The target is the Mutator mutT protein from Negativicutes.

Target sequence: MEFWDIYDSEKRVTGRKMLRNDWHMKPGDYHLTVLALIRDAAGRILITQRKADKEWAPLKWEIPGGGVRAGETSEQAVLREVAEETGLRFAPEQGRCIHTYRSDSPAEQNNYFVDIYEFRGDFTKEDVKIQEDEVESFRLATPQEVRALGEADDFLHYKRLAHVLPEEEA

Starting minibinder sequence: SLEDWTDDSLDGQRFKRMLAQAVPVGVEKMRALGRTGDVSREEAREILAEVYTEETLEDPGPVENLIDNLRRYVDEELAQ

All structures and effects described here were computed, not measured by experiment.

## Variant 1: D59E and N65Q

The D59E/N65Q variant's predicted grip on the target was looser than that of the starting design. Binder Asp59 had only grazed the target, whereas the longer Glu59 hydrogen-bonded to target Tyr112 and lay against Arg160. Binder Asn65 had bonded to the backbone of target Glu55 and Ala57 and packed on Trp56, but Gln65 kept only the Ala57 bond. Losses here and nearby may have outweighed the gains.

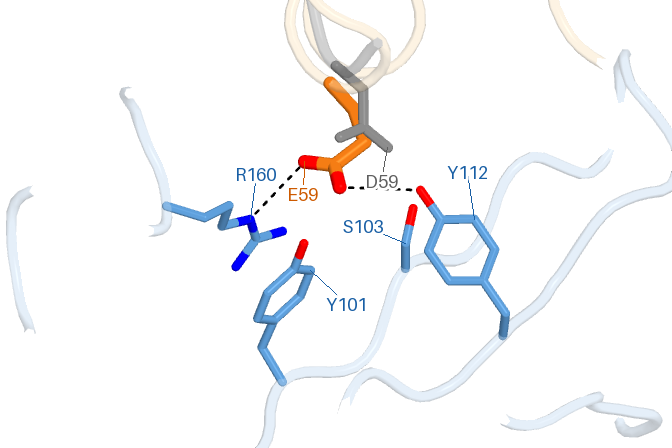
D59E near target Tyr101, Ser103, Tyr112 and Arg160, with the old side chain gray, the new one orange and target residues blue. Throughout, dashed lines are the polar contacts of just the one model drawn; some don't hold up in repeat predictions, and the text doesn't count them.

## Variant 2: T6K, G61N and N65Q

With T6K, G61N and N65Q, binding was expected to stay about level with the running best. Binder Lys6 kept the backbone hydrogen bond to target Glu55 but lost threonine's additional bond. Binder Asn61, like the glycine, hardly reached target Trp56. Binder Gln65 again lost the Glu55 backbone bond, though it stayed against Trp56. These bonds to Glu55 seemed dispensable in this combination, and the starting design was retained.

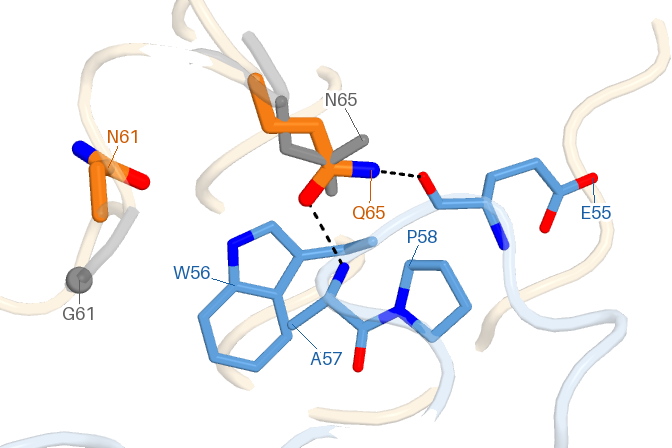
N65Q and G61N beside target Glu55, Trp56, Ala57 and Pro58.

## Variant 3: W5F, L10E and P60L

In the W5F/L10E/P60L variant, predicted recognition of the target was better. Binder Leu10 had rested on target Trp4 and Gly66. Glu10 packed against Trp4 and Trp23 and hydrogen-bonded to Thr33, suggesting that this site suits a carbon stem with a polar tip. Binder Phe5 and Leu60 preserved their predecessors' packing on target Glu55 and Trp56, respectively, and binder Asp59 gained a backbone bond to target His157. No swap could be credited alone, and all three entered the new running best.

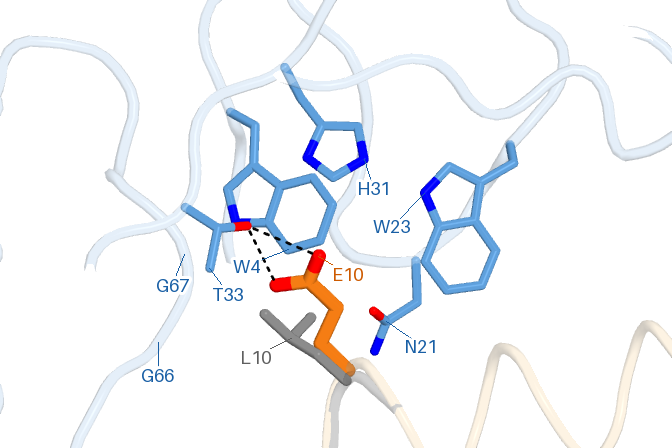
L10E among target Trp4, Trp23, Thr33 and Gly66.

## Variant 4: S9D and F15Y

The modelled interface with S9D and F15Y was worse than that of the running best. Binder Ser9 had made little contact, while Asp9 formed salt bridges with target Arg50 and Lys54. However, binder Phe15 had packed on both target Glu55 and Trp56, and Tyr15 kept only Trp56. Binder Glu10 also lost its bond to target Thr33. The new charge pairs apparently did not repay these losses.

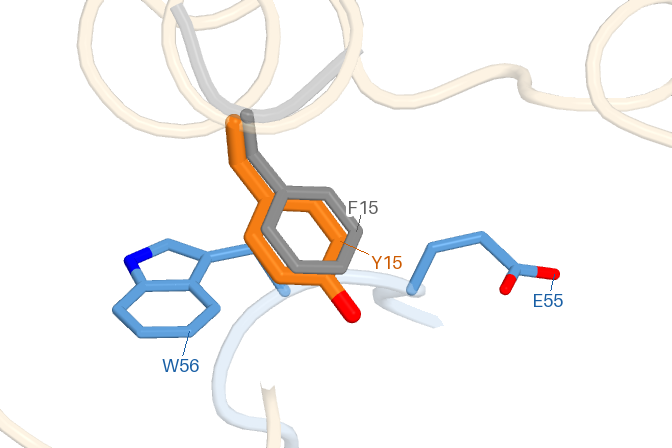
F15Y beside target Glu55 and Trp56.

## Variant 5: F15L and V51P

For F15L with V51P, the predicted outcome was a large loss of affinity. Binder Leu15 still touched target Glu55 and Trp56, and binder Pro51, like the valine, only brushed target Ala107. Binder Thr56 lost its hold on target Ser105. The swapped residues' contacts explained little, although leucine offers less surface than a ring and proline could have strained the binder's second helix.

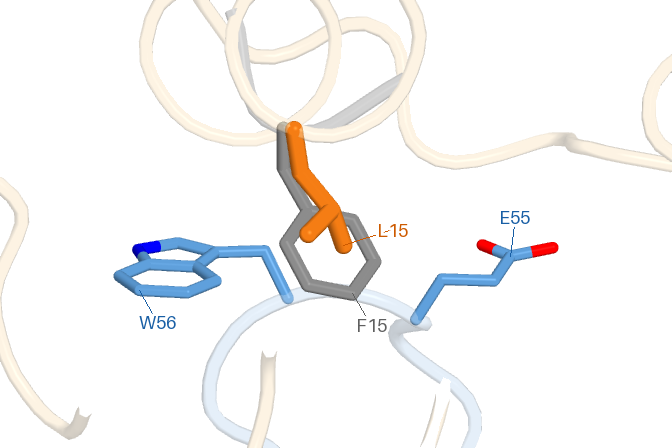
F15L beside target Glu55 and Trp56.

## Variant 6: F5L and R17Q

Once F5L and R17Q were introduced, the design was predicted to bind much more weakly. Binder Leu5 still packed on target Glu55. Binder Arg17 had both lain against target Trp23 and hydrogen-bonded to its backbone, whereas the shorter, neutral Gln17 only packed. Binder Gln13 and Arg14 also left Trp23, so the first helix may have lost an anchor.

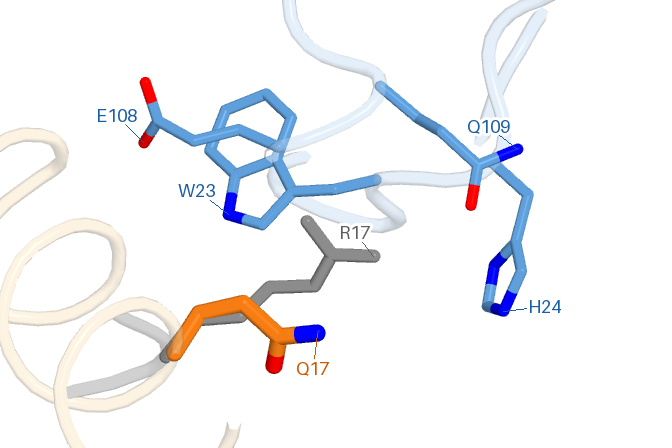
R17Q near target Trp23, His24, Glu108 and Gln109.

## Variant 7: R14N, D59E and E64P

The R14N/D59E/E64P variant's computed grip was far looser than before. Binder Arg14 had packed on target Trp23 and Glu108, salt-bridged to Glu108 and hydrogen-bonded to Tyr112. Asn14 retained only Trp23. In the running best, binder Asp59 bonded to target Ser103, Tyr112 and His157 and paired with Arg160, but Glu59 made no lasting contact. Binder position 64 stayed off the target, though proline might have disturbed its helix. Losing two polar networks plausibly explained the drop.

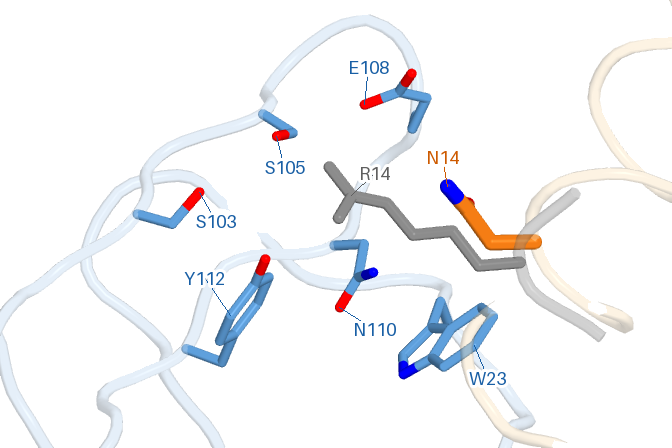
R14N near target Trp23, Glu108 and Tyr112.

## Variant 8: D7N, F15M and R17V

With D7N, F15M and R17V, binding was expected to fall sharply below the running best. The complex could not be modelled reliably, so the new contacts were unknown. The swaps removed the charge pairing binder Asp7 with target Arg50, the ring lying on target Glu55 and Trp56, and the arginine holding target Trp23. Any of these could have contributed.

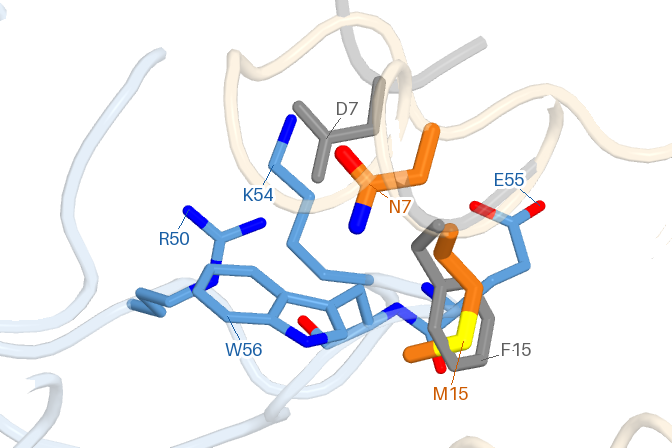
D7N and F15M near target Arg50, Lys54, Glu55 and Trp56, with the variant laid onto the earlier pose.

## Variant 9: F15H and D59N

In the F15H/D59N variant, predicted recognition was poorer. Binder His15 packed on target Trp56 but lost Glu55. Binder Asn59 kept its bonds to target Ser103 and His157, lost Tyr112, and met Arg160 with a hydrogen bond and packing instead of a salt bridge. Asparagine preserves aspartate's shape without its charge, so the charge may have mattered, as may the more polar ring at position 15.

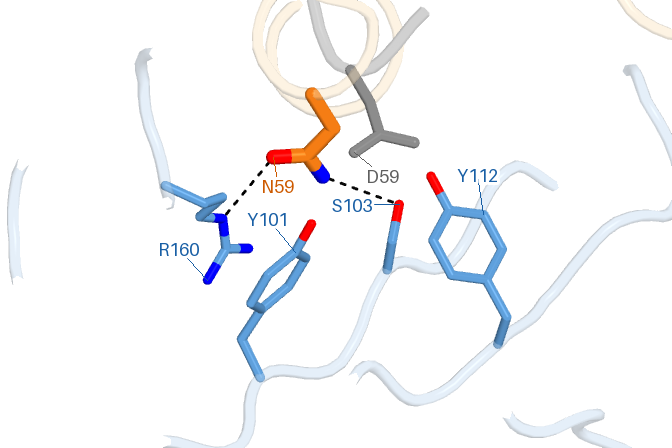
D59N near target Tyr101, Ser103, Tyr112 and Arg160.

## Variant 10: S9E and E58M

The modelled interface with S9E and E58M was far worse than that of the running best. Binder Glu9, like the serine, made only glancing contact. Binder Glu58 had salt-bridged to target Lys159, whereas uncharged Met58 merely lay against Lys159 and Arg160. The binder shifted, and its Asp7 and Glu10 lost their links to target Arg50 and Thr33. The Lys159 pairing may have helped position it.

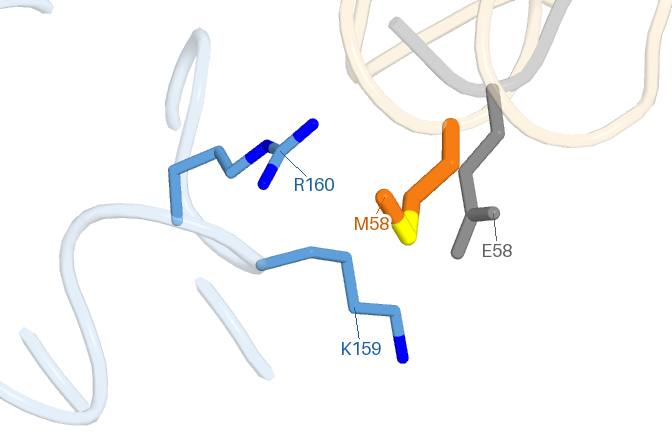
E58M beside target Lys159 and Arg160.

## Variant 11: F5L and R14L

For F5L with R14L, the prediction was a steep loss of affinity. Binder Leu5 again kept its packing on target Glu55. Binder Leu14 touched target Glu108 but could supply neither arginine's salt bridge nor its bond to Tyr112, and it lost Trp23. Binder Asp59 also let go of Tyr112. Hydrophobic contact seemed a poor substitute at position 14, although F5L could have shared the cost.

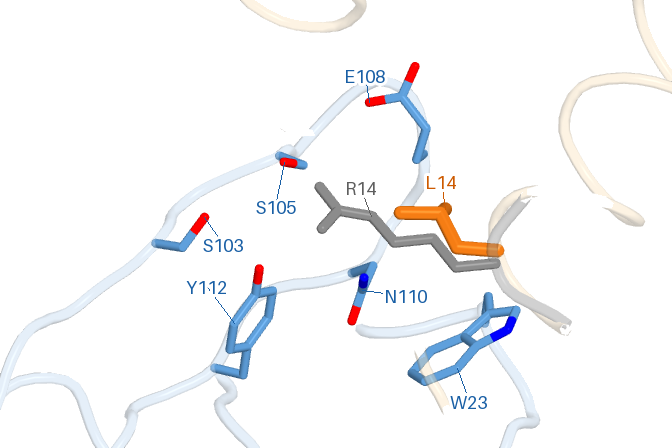
R14L near target Trp23, Glu108 and Tyr112.

## Variant 12: F5Y, Q21S and N65W

Once F5Y, Q21S and N65W were introduced, the design became a much weaker binder in the model. Binder Tyr5 lost phenylalanine's contact with target Glu55, while binder Ser21 preserved the bond to the target Ala107 backbone. Binder Trp65 spread across target Glu55 through Pro58 and Lys60 and gained a bond to Asp153, but gave up asparagine's two bonds. Its bulk may have displaced the binder, whose Asp7 lost target Arg50 and Lys54.

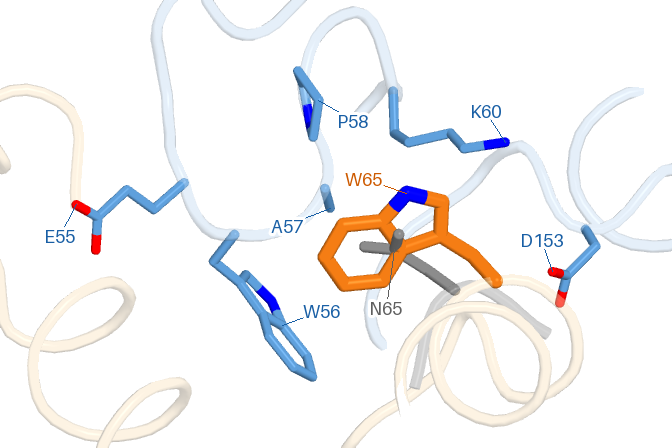
N65W near target Glu55, Trp56, Ala57, Pro58, Lys60 and Asp153, with the old binder laid onto the new pose.

## Variant 13: F5Q, R14F and L60A

The F5Q/R14F/L60A variant's predicted grip was looser than before. Binder Gln5 no longer held target Glu55. Binder Phe14 packed on target Trp23, Glu108 and Asn110 without arginine's polar bonds, and binder Ala60 exchanged leucine's packing on target Trp56 for a backbone bond. The ring may have filled some of arginine's space, but it could not replace the charge.

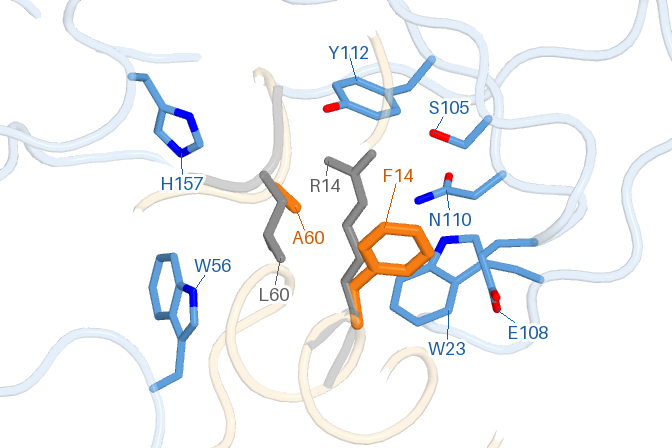
R14F and L60A near target Trp23, Trp56, Glu108, Asn110 and Tyr112.

## Variant 14: E10L, F15H and N65Q

With E10L, F15H and N65Q, binding was expected to decrease relative to the running best. Binder Leu10 returned to target Trp4 and Gly66, abandoning Trp23 and the Thr33 bond. Binder His15 again lost target Glu55, and binder Gln65 packed on target Trp56 without either of asparagine's bonds. The result was consistent with a role for Glu10, but did not isolate it.

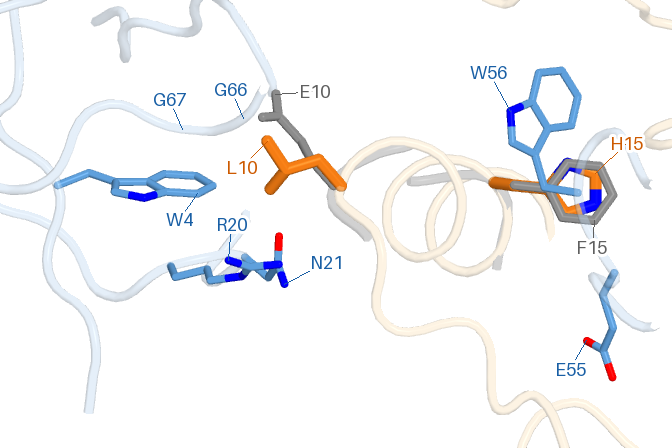
E10L and F15H near target Trp4, Glu55, Trp56 and Gly66.

## Variant 15: Q21D and T56D

In the Q21D/T56D variant, predicted recognition was better. Binder Asp21 lost glutamine's bond to the target Ala107 backbone. Binder Asp56 kept threonine's hydrogen bond to target Ser105, but lost the packing there and brought a negative charge close to target Glu108. These contacts did not explain the gain. Both swaps were carried into the new running best.

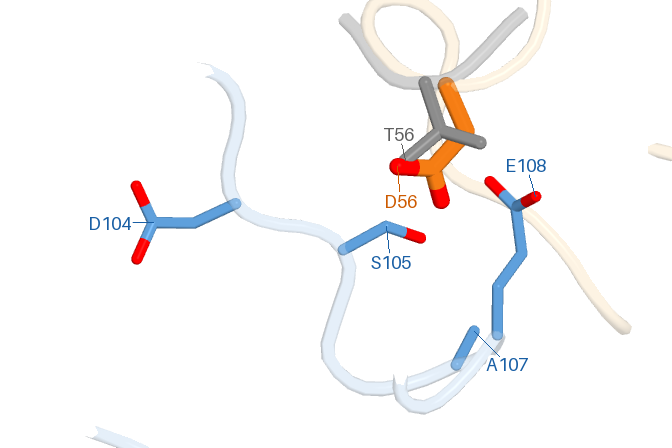
T56D near target Asp104, Ser105, Ala107 and Glu108.

## Variant 16: D8I, M18E and D56N

The predicted interface with D8I, M18E and D56N was far worse than that of the running best, and no dependable binding arrangement emerged. Previously, binder Asp8 had made a backbone bond to target Arg20, Met18 had packed on target Glu108, and Asp56 had bonded to target Ser105. Glu18 might have repelled Glu108, or branched Ile8 might have reshaped its loop, but neither idea could be checked.

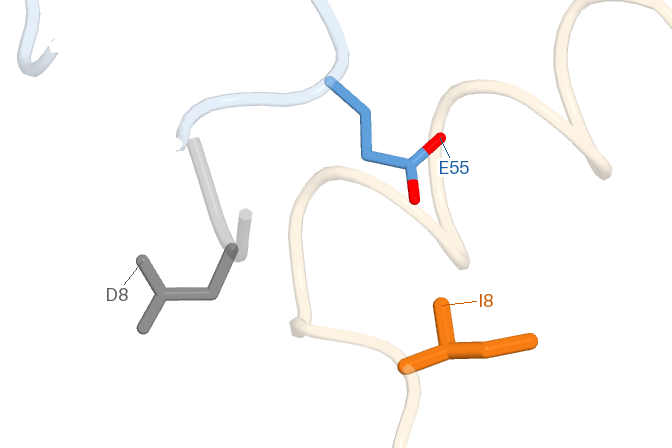
D8I near target Glu55, with the variant laid onto the earlier pose.

## Variant 17: D11E, Q13D and N69Q

For D11E, Q13D and N69Q, the predicted outcome was a large loss of affinity. Binder Glu11 stayed against target Trp56 but lost aspartate's bond to His157. Binder Asp13 gained a bond to target Asn21 while losing glutamine's packing on Trp23, and binder Gln69 lost a marginal contact with target Glu55. Binder Glu10 also lost target Thr33, suggesting that side-chain length mattered along this helix.

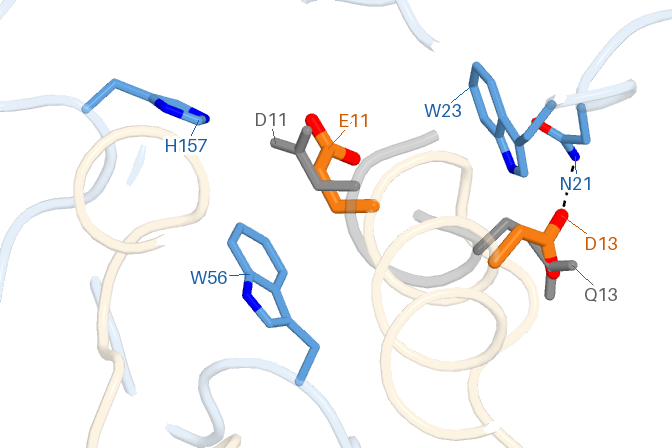
Q13D and D11E near target Asn21, Trp23, Trp56 and His157.

## What the predictions favored

The best design overall was variant 15, carrying W5F, L10E, Q21D, T56D and P60L. Its interface was modelled with confidence, and it was predicted to bind far better than the start.

Final sequence: SLEDFTDDSEDGQRFKRMLADAVPVGVEKMRALGRTGDVSREEAREILAEVYTEEDLEDLGPVENLIDNLRRYVDEELAQ

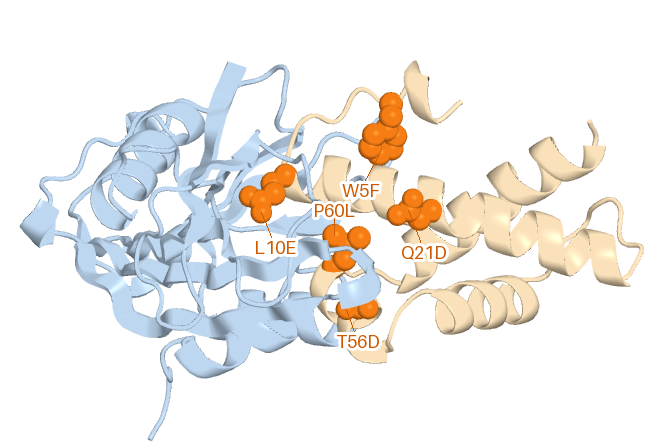
The final complex, with the target pale blue, the binder pale orange and side chains that differ from the start as orange spheres.

Because swaps always came in groups, each positional preference remained an inference. In the binder's first helix, the predictions favored Glu10 reaching target Thr33, Asp11 bonding to target His157, and long side chains around target Trp23: Gln13, Arg14 and Arg17. Arg14 also supplied the positive charge for target Glu108. Target Glu55 and Trp56 suited nonpolar cover from binder Phe5, Phe15 and Leu60, with compact Asn65 bonding to the adjacent target backbone. Target Arg50, Lys159 and Arg160 called for acidic partners, provided by binder Asp7, Glu58 and Asp59.

The predictions argued against replacing either arginine, neutralizing those acids, lengthening Asp11 or Asp59, exchanging Phe15, or crowding position 65 with tryptophan. They also disfavored gaining new contacts at the expense of these established ones.